The target was the pyridoxamine 5'-phosphate oxidase N-terminal domain-containing protein.

Target sequence: MKRDQSLIERLARERNAWLCTLRGDGSPHVTPVWFVYLDGVFWIGSGERNVKVRNIDGDPRVSLALEDGDAPAVAEGVARVHRGALREDVLAALAAKYDGWAAGVEIAPFGARVLLEVPVKRWLLEGVAQ

Starting minibinder sequence: SMALLMQLLDVVKKMVKKNPKAYKGFYKELKKIIKKYKKTGDKKQLAKDLEPYFDRLMKVAEENNDEYLEQVEDIGEILLQ

The predicted pose of the binder on its target:
């Protein structure tokens, strides 16, 4: 549990994670995302039309890395895209972490808002020394 | 944020050079949006200016199967977050 507490504190504090998704041709796509980590799950707000959402629809395998490569934390999982009515507790957590960010409010060029759910299947790198 | 706006400006410059008819006016318009933001520092107004700009730019890029569409989409997502 010491690992979980330390990593959970980093996940609450750190503003960006790098999300890797797979394009239709198998090539990697890596961009920064805002996120909240709740009970073993990364939650990411996105527009429906974003490249990462299209990639996940085609192949849901993803990796997430925190920013500090000197204490590397890397998670792997299978993403789900939630469309329609978005979970209010997740939207509230995103707003709390990101200064009132309304992750559920549509921005016209990017389509309807979605939530990406990434339950962590495996922590490849755990981010803290023992 | 300003560094990412300058990156967008460079990308749009390349898009215009490659297909000047399809992207007529997009480079000049973006320069005006950036100049206004430099003067005011008003992030709320920047978002208001950029939303319709990205909507039009992404539509044209999609219609032309533009190699830069992905970059525009990713930059826009970050800037309007």
């Amino acid at each position: 549990m010491k690992r979980d507490q330390s990593l959970i504190e980093r996940l609450a504090r750190e503003r960006n994670a790098w999300l890797c998704t797979l394009r239709g041709d198998g090539s990697p796509h890596v961009t920064p995302v805002w996120f909240v980590y709740l009970d073993g799950v990364f939650w990411i707000g996105s527009g429906e039309r974003n490249v990462k959402v299209r990639n996940i629809d085609g192949d849901p395998r993803v990796s997430l890395a925190l920013e500090d490569g000197d204490a590397p934390a890397v998670a792997e999982g299978v993403a789900r895209v939630h469309r329609g009515a978005l979970r209010e507790d997740v939207l509230a957590a995103l707003a709390a972490k990101y200064d009132g960010w309304a992750a559920g409010v549509e921005i016209a060029p990017f389509g309807a808002r979605v939530l990406l759910e990434v339950p962590v299947k495996r922590w490849l790198l755990e981010g803290v020394a023992q | 944020s300003m560094a990412l706006l300058m990156q967008l400006l460079d990308v749009v410059k390349k898009m215009v050079k490659k297909n000047p008819k399809a992207y007529k006016g997009f480079y000049k318009e973006l320069k005006k949006i950036i100049k206004k933001y430099k003067k005011t520092g008003d992030k709320k107004q920047l978002a208001k200016d950029l939303e319709p700009y990205f909507d039009r730019l992404m539509k044209v890029a999609e219609e032309n199967n533009d190699e830069y569409l992905e970059q525009v989409e990713d930059i826009g997502e970050i800037l309007l977050q």

All structures and effects on binding described here were predicted by computation, and none was measured in an experiment.

The first mutant combined E70W and E77F in helix 4 of the binder. In the starting sequence, which served as the initial working design, E70 formed a salt bridge with target R23 and lay against V51, while E77 formed a salt bridge with target K52 and touched N50. The predicted verdict on binding was much worse, and the edits were dropped. The mutant could not be placed reliably on the target, so its contacts were unknown. Exchanging charge-paired carboxylates for bulky aromatic rings probably cost both attraction and fit, although neither edit could be blamed individually.

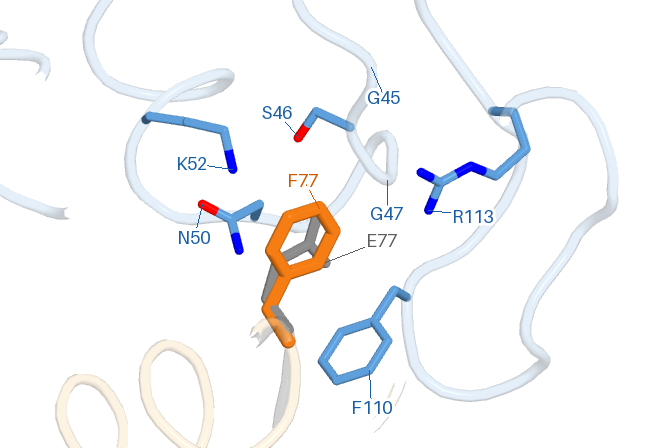
E77F, with the mutant overlaid on the earlier design's pose, showing the old side chain in gray, the new one in orange and target residues including N50, K52 and F110 in blue. These views use one predicted model apiece and draw its polar contacts as dashes; some don't hold up in repeat predictions, and the text doesn't count them.

E73T and D74H were made together, also in helix 4. Binder E73 had rested on target V51 and paired with R54, and binder D74 had hydrogen-bonded to target H29 while touching T31. This mutant was expected to bind far more weakly than the working design and was not kept. T73 contacted target F110 in place of its former partners, H74 made a hydrogen bond to target T31, and binder E77 gained one to target N50. These new contacts apparently did not make up for those lost, but the effects of the edits could not be separated.

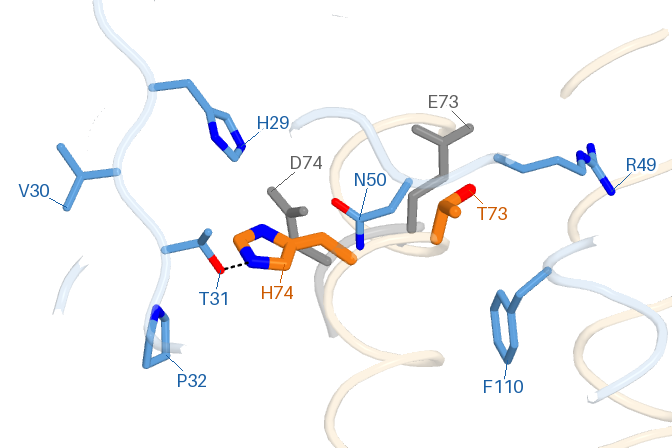
D74H and E73T, with target residues including H29, T31, N50 and F110.

The next mutant carried E70Y and E77N, replacing the binder glutamates that paired with target R23 and K52. Its predicted recognition of the target was far poorer than that of the working design, which stayed in place. Y70 still lay against target V51 and N77 hydrogen-bonded to target N50, but the salt bridges were gone, and binder D74 no longer touched target T31. Neutral side chains seemed to be poor substitutes for acids opposite this basic surface, at least when both positions changed together.

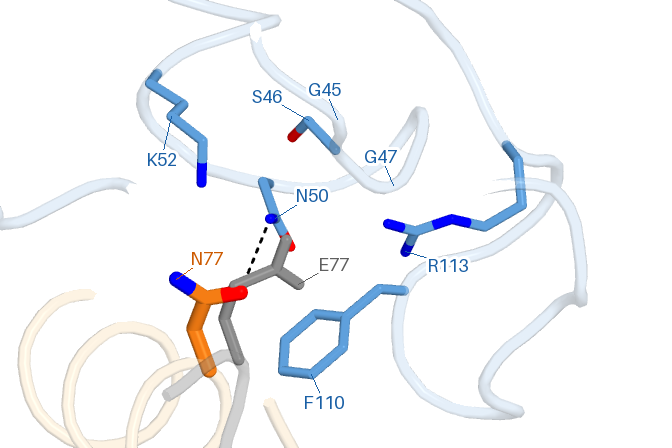
E77N, with target residues including N50, K52, F110 and R113.

E51Q removed a negative charge from binder helix 3, where the glutamate had leaned on target I107. Predicted binding held about steady, and E51 was retained. The glutamine made the same contact with I107, which suggested that this interaction relied on the methylene groups common to both side chains more than on charge.

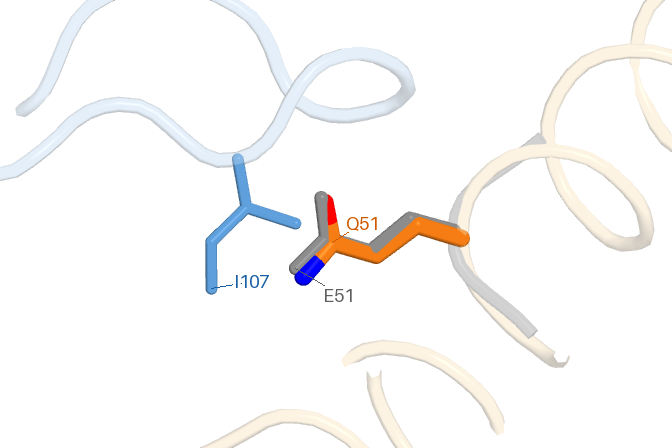
E51Q beside target I107.

F54S in helix 3 was paired with E70P in helix 4. The ring of binder F54 had sat against target P109, and binder E70 had engaged target R23 and V51. For this mutant, binding was expected to be much weaker than for the working design, and both edits were discarded. No dependable bound arrangement emerged. Serine offers little nonpolar surface, and proline both removes the charge and can distort a helix because it lacks a backbone amide hydrogen, so either edit could have contributed.

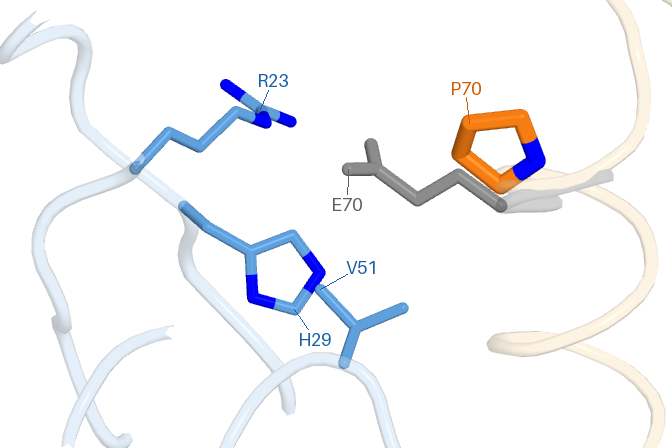
E70P, with target R23, H29 and V51.

E77D shortened by one methylene the helix 4 acid that touched target N50 and paired with K52. Modelled recognition of the target improved, and this mutant became the working design. D77 kept the salt bridge to K52 and added a hydrogen bond to N50. Elsewhere, binder E51 gained a hydrogen bond to the backbone of target A108 and binder D74 reached target V51, while binder L80 lost contact with target F110. The shorter side chain probably held its carboxylate where it could serve N50 and K52 at once, and may have let the binder settle a little differently.

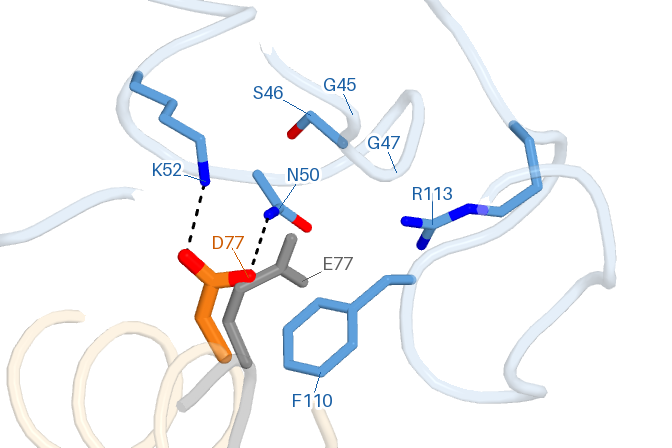
E77D, with target residues including G47, N50, K52 and F110.

D74H was then made alone in the working design, where the helix 4 aspartate hydrogen-bonded to target H29 and touched T31 and V51. The computed verdict was a large loss of binding, so D74 stayed. The model gave no trustworthy placement from which to read new contacts. A small carboxylate probably suited the space beside H29 better than a larger, mostly neutral imidazole. The result also suggested that D74H had contributed to the earlier loss seen when it was combined with E73T.

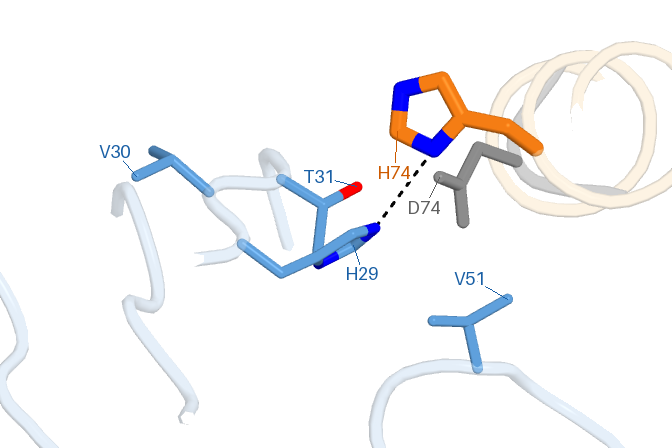
D74H, with target H29, V30, T31 and V51.

D77I put a branched hydrocarbon in place of the binder aspartate that bonded to target N50 and K52. This mutant was expected to bind more weakly than the working design and was set aside. I77 lay against target N50 and F110 but could form neither the hydrogen bond nor the salt bridge. Binder E62 picked up a salt bridge with target R49, and binder D74 lost its contact with target V51. Nonpolar contact at position 77 appeared to be worth less than the polar interactions it displaced.

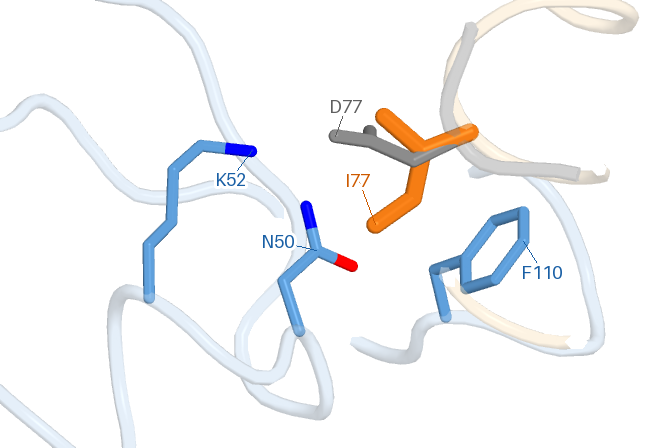
D77I, with target N50, K52 and F110.

D77H was combined with Q81V at the binder's C-terminus, just past helix 4. D77 had engaged target N50 and K52, and Q81 had rested against target W34 and W101. Predicted recognition was far poorer than in the working design, and neither edit was carried forward. H77 only grazed the target around G45 to G47, N50, K52 and F110, while V81 reached W101 but not W34. Binder E73 and D74 both lost target V51, and binder E51 lost its bond to target A108, although new contacts formed with target R49 and F110. Loss of the acid and a shorter terminal side chain were both plausible causes.

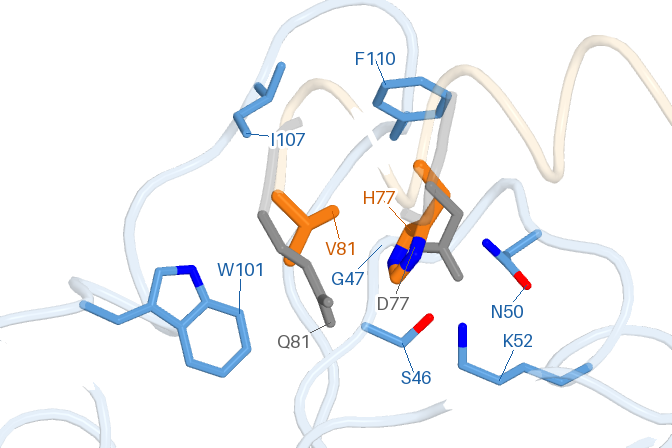
D77H and Q81V, with target residues including N50, K52, W101 and F110.

Another helix 4 mutant carried D77L and L80V, altering the partner of target N50 and K52 along with a leucine that touched target I107. Predicted binding worsened greatly, and the working design was unchanged. L77 contacted target N50 and F110, and V80 contacted target I107 and F110. Binder M58 and E62 engaged target R49, while binder E73 and D74 left target V51 and the bond from binder E51 to target A108 disappeared. The resemblance to the previous mutant suggested that the binder shifted without its acid at position 77, though the share due to L80V was unknown.

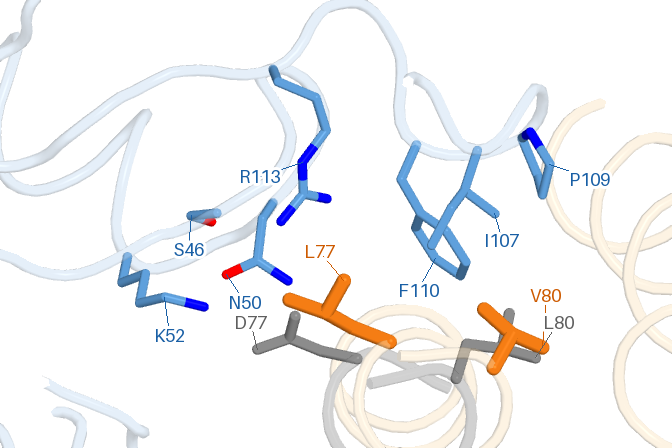
D77L and L80V, with target residues including N50, K52, I107 and F110.

Q81R lengthened the binder's terminal side chain, which had lain against target W34 and W101, and gave it a positive charge. Binding was expected to be stronger than that of the working design, and the edit was adopted alongside E77D. R81 kept contact with the tryptophans and added hydrogen bonds to target N16 and the backbone of P32, while binder D74 lost its contact with target V51. Arginine probably suited this site because its long side chain could lie along aromatic rings while its guanidinium reached hydrogen-bond acceptors that glutamine had not engaged.

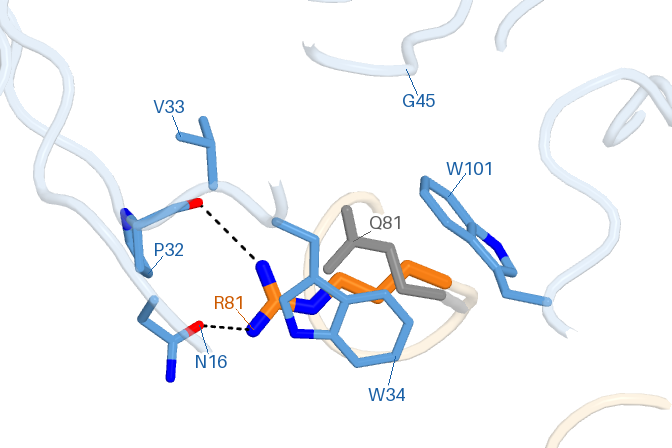
Q81R, with target residues including N16, P32, W34 and W101.

N65G, in the binder loop before helix 4, was made together with E73M in that helix. N65 had no persistent contact with the target, whereas E73 touched target V51 and formed a salt bridge with R54. In this mutant, predicted recognition improved over the working design, and both edits were carried forward. G65 likewise made no lasting contact, and M73 stayed against V51. Binder E70 took over the salt bridge to target R54, and binder D74 regained target V51. Methionine may have been a better neighbour for the valine while E70 satisfied the arginine. Glycine may also have eased the loop's turn, so the gain could not be assigned to either edit.

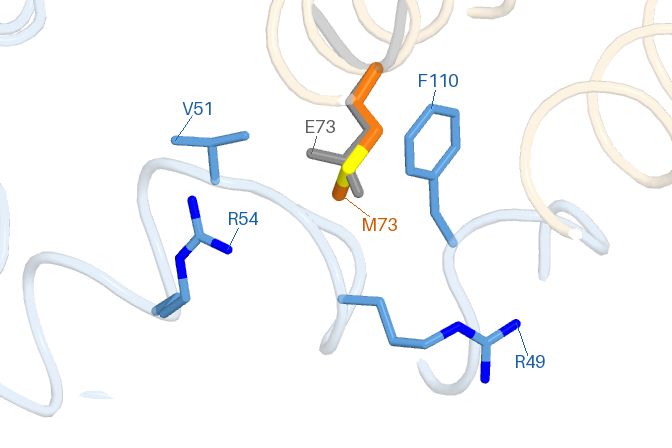
E73M, with target R49, V51, R54 and F110.

K18E reversed a charge in binder helix 1, at a position with no stable target contact. The predicted verdict was essentially unchanged binding, and K18 was kept. The glutamate did not engage the target either, so the position was probably too far from the interface for its charge to matter much.

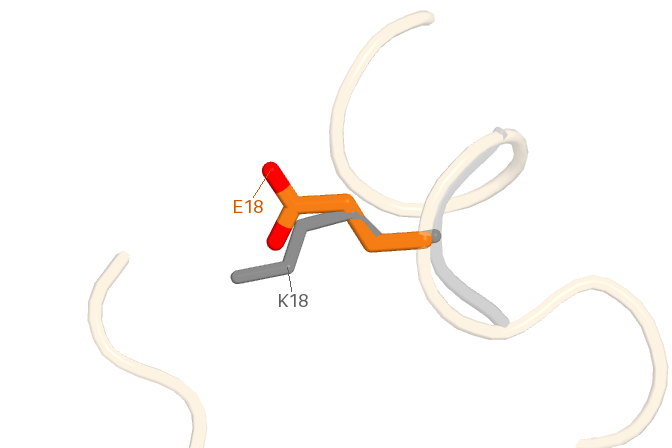
K18E in the binder, with no target residue near enough to be drawn.

V11T introduced a hydroxyl group at another helix 1 position that lacked a lasting contact with the target. Binding was expected to be on par with that of the working design, and the edit was not taken up. T11 also stayed out of the interface, and its similarity in shape to valine presumably left the binder's fold little disturbed.

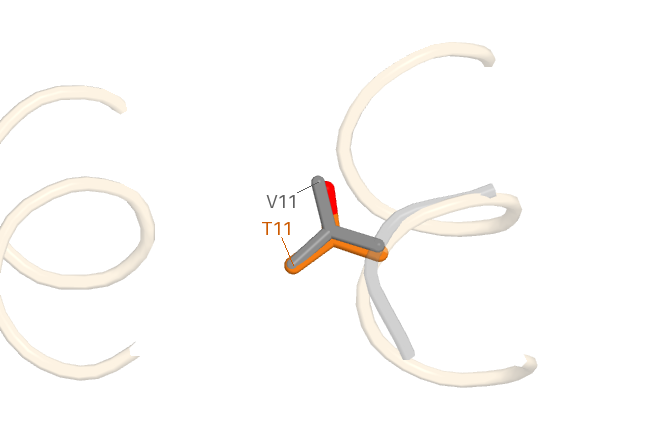
V11T in the binder, with no target residue within drawing range.

F54W enlarged the helix 3 aromatic residue that sat against target P109. Modelled recognition of the target was poorer than in the working design, so F54 remained. W54 still contacted P109, and binder L80 gained target F110. However, binder E51 lost both its packing and its hydrogen bond with target A108, and binder E70 lost its salt bridge to target R54. The larger indole may have nudged the binder out of position, at the expense of contacts elsewhere.

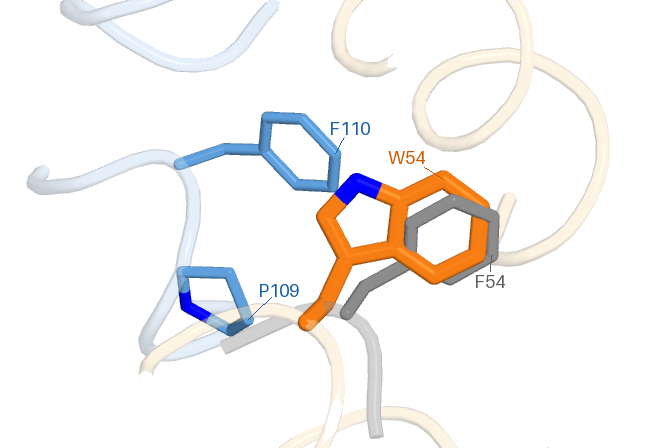
F54W, with target P109 and F110.

R81L placed a purely nonpolar side chain at the binder's C-terminus, where the arginine in the working design now hydrogen-bonded to target N16 and lay on W34. Computed binding worsened sharply, and R81 was retained. L81 touched target W34 and W101 but could not bond to N16. Binder E51 also lost its hold on target A108, and binder D55 parted from target P109. Covering the tryptophans therefore seemed insufficient without a polar group to help secure this end of the binder.

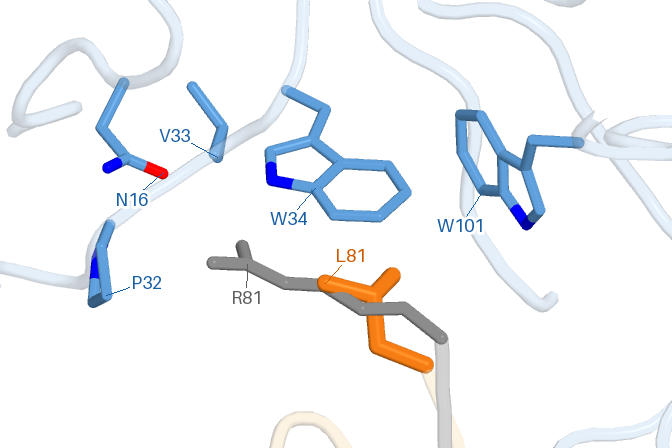
R81L, with target N16, P32, V33, W34 and W101.

M58I substituted a shorter, branched side chain for the helix 3 methionine that spanned target P109 and F110. Predicted recognition was about equal to that of the working design, which was left as it was. I58 touched only F110, and binder M73 also came into contact with that ring. The salt bridge from binder E70 to target R54 and the contact of binder D74 with target V51 were lost. Redistributed nonpolar packing may have offset these losses, but the contacts did not clearly explain the even result.

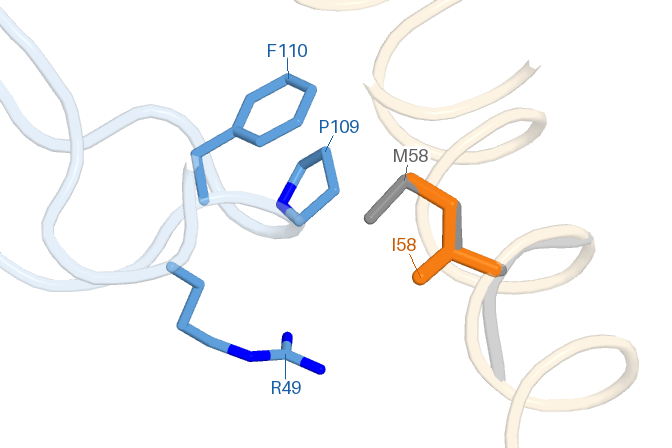
M58I, with target R49, P109 and F110.

The best design overall carried N65G, E73M, E77D and Q81R. It was predicted to bind far better than the starting minibinder, and its interface was modelled with confidence.

Final sequence: SMALLMQLLDVVKKMVKKNPKAYKGFYKELKKIIKKYKKTGDKKQLAKDLEPYFDRLMKVAEENGDEYLEQVMDIGDILLR

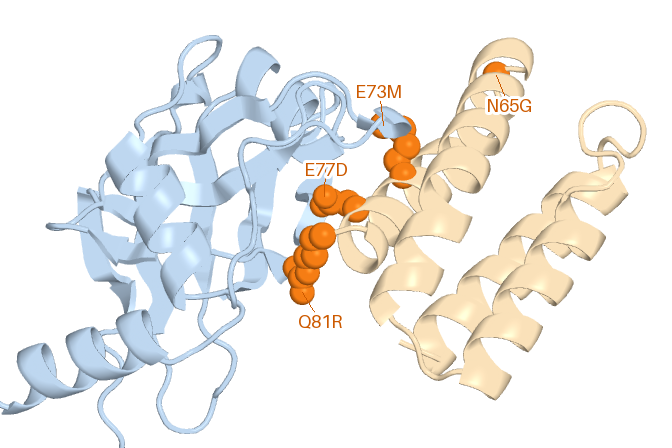
The whole final complex, with the target in pale blue, the binder in pale orange and the side chains that differ from the start as orange spheres.

Taken together, the predictions favored a binder whose helix 4 presented acids to the target's basic and polar residues: E70 to R23 and R54, D74 to H29, and D77 to N50 and K52, with aspartate preferred over glutamate at position 77. Between them, binder M73 lay on target V51, a choice favored in combination with G65, while binder I78 and L80 supplied nonpolar contact with target P32 and I107, respectively. At binder position 81 the predictions favored arginine, which could both lie on target W34 and hydrogen-bond to N16.

On helix 3, the predictions favored moderately sized side chains against the target loop from I107 to F110. Phenylalanine was preferred to tryptophan at binder position 54, beside D55 on target P109, while glutamate or glutamine served at 51 and methionine or isoleucine at 58. The helix 1 edits made little difference. The changes to avoid, according to the predictions, were histidine at binder position 74, loss of the acid at 77 and leucine at 81. Replacing binder E70 was also disfavored every time, although it was only ever tested alongside another edit.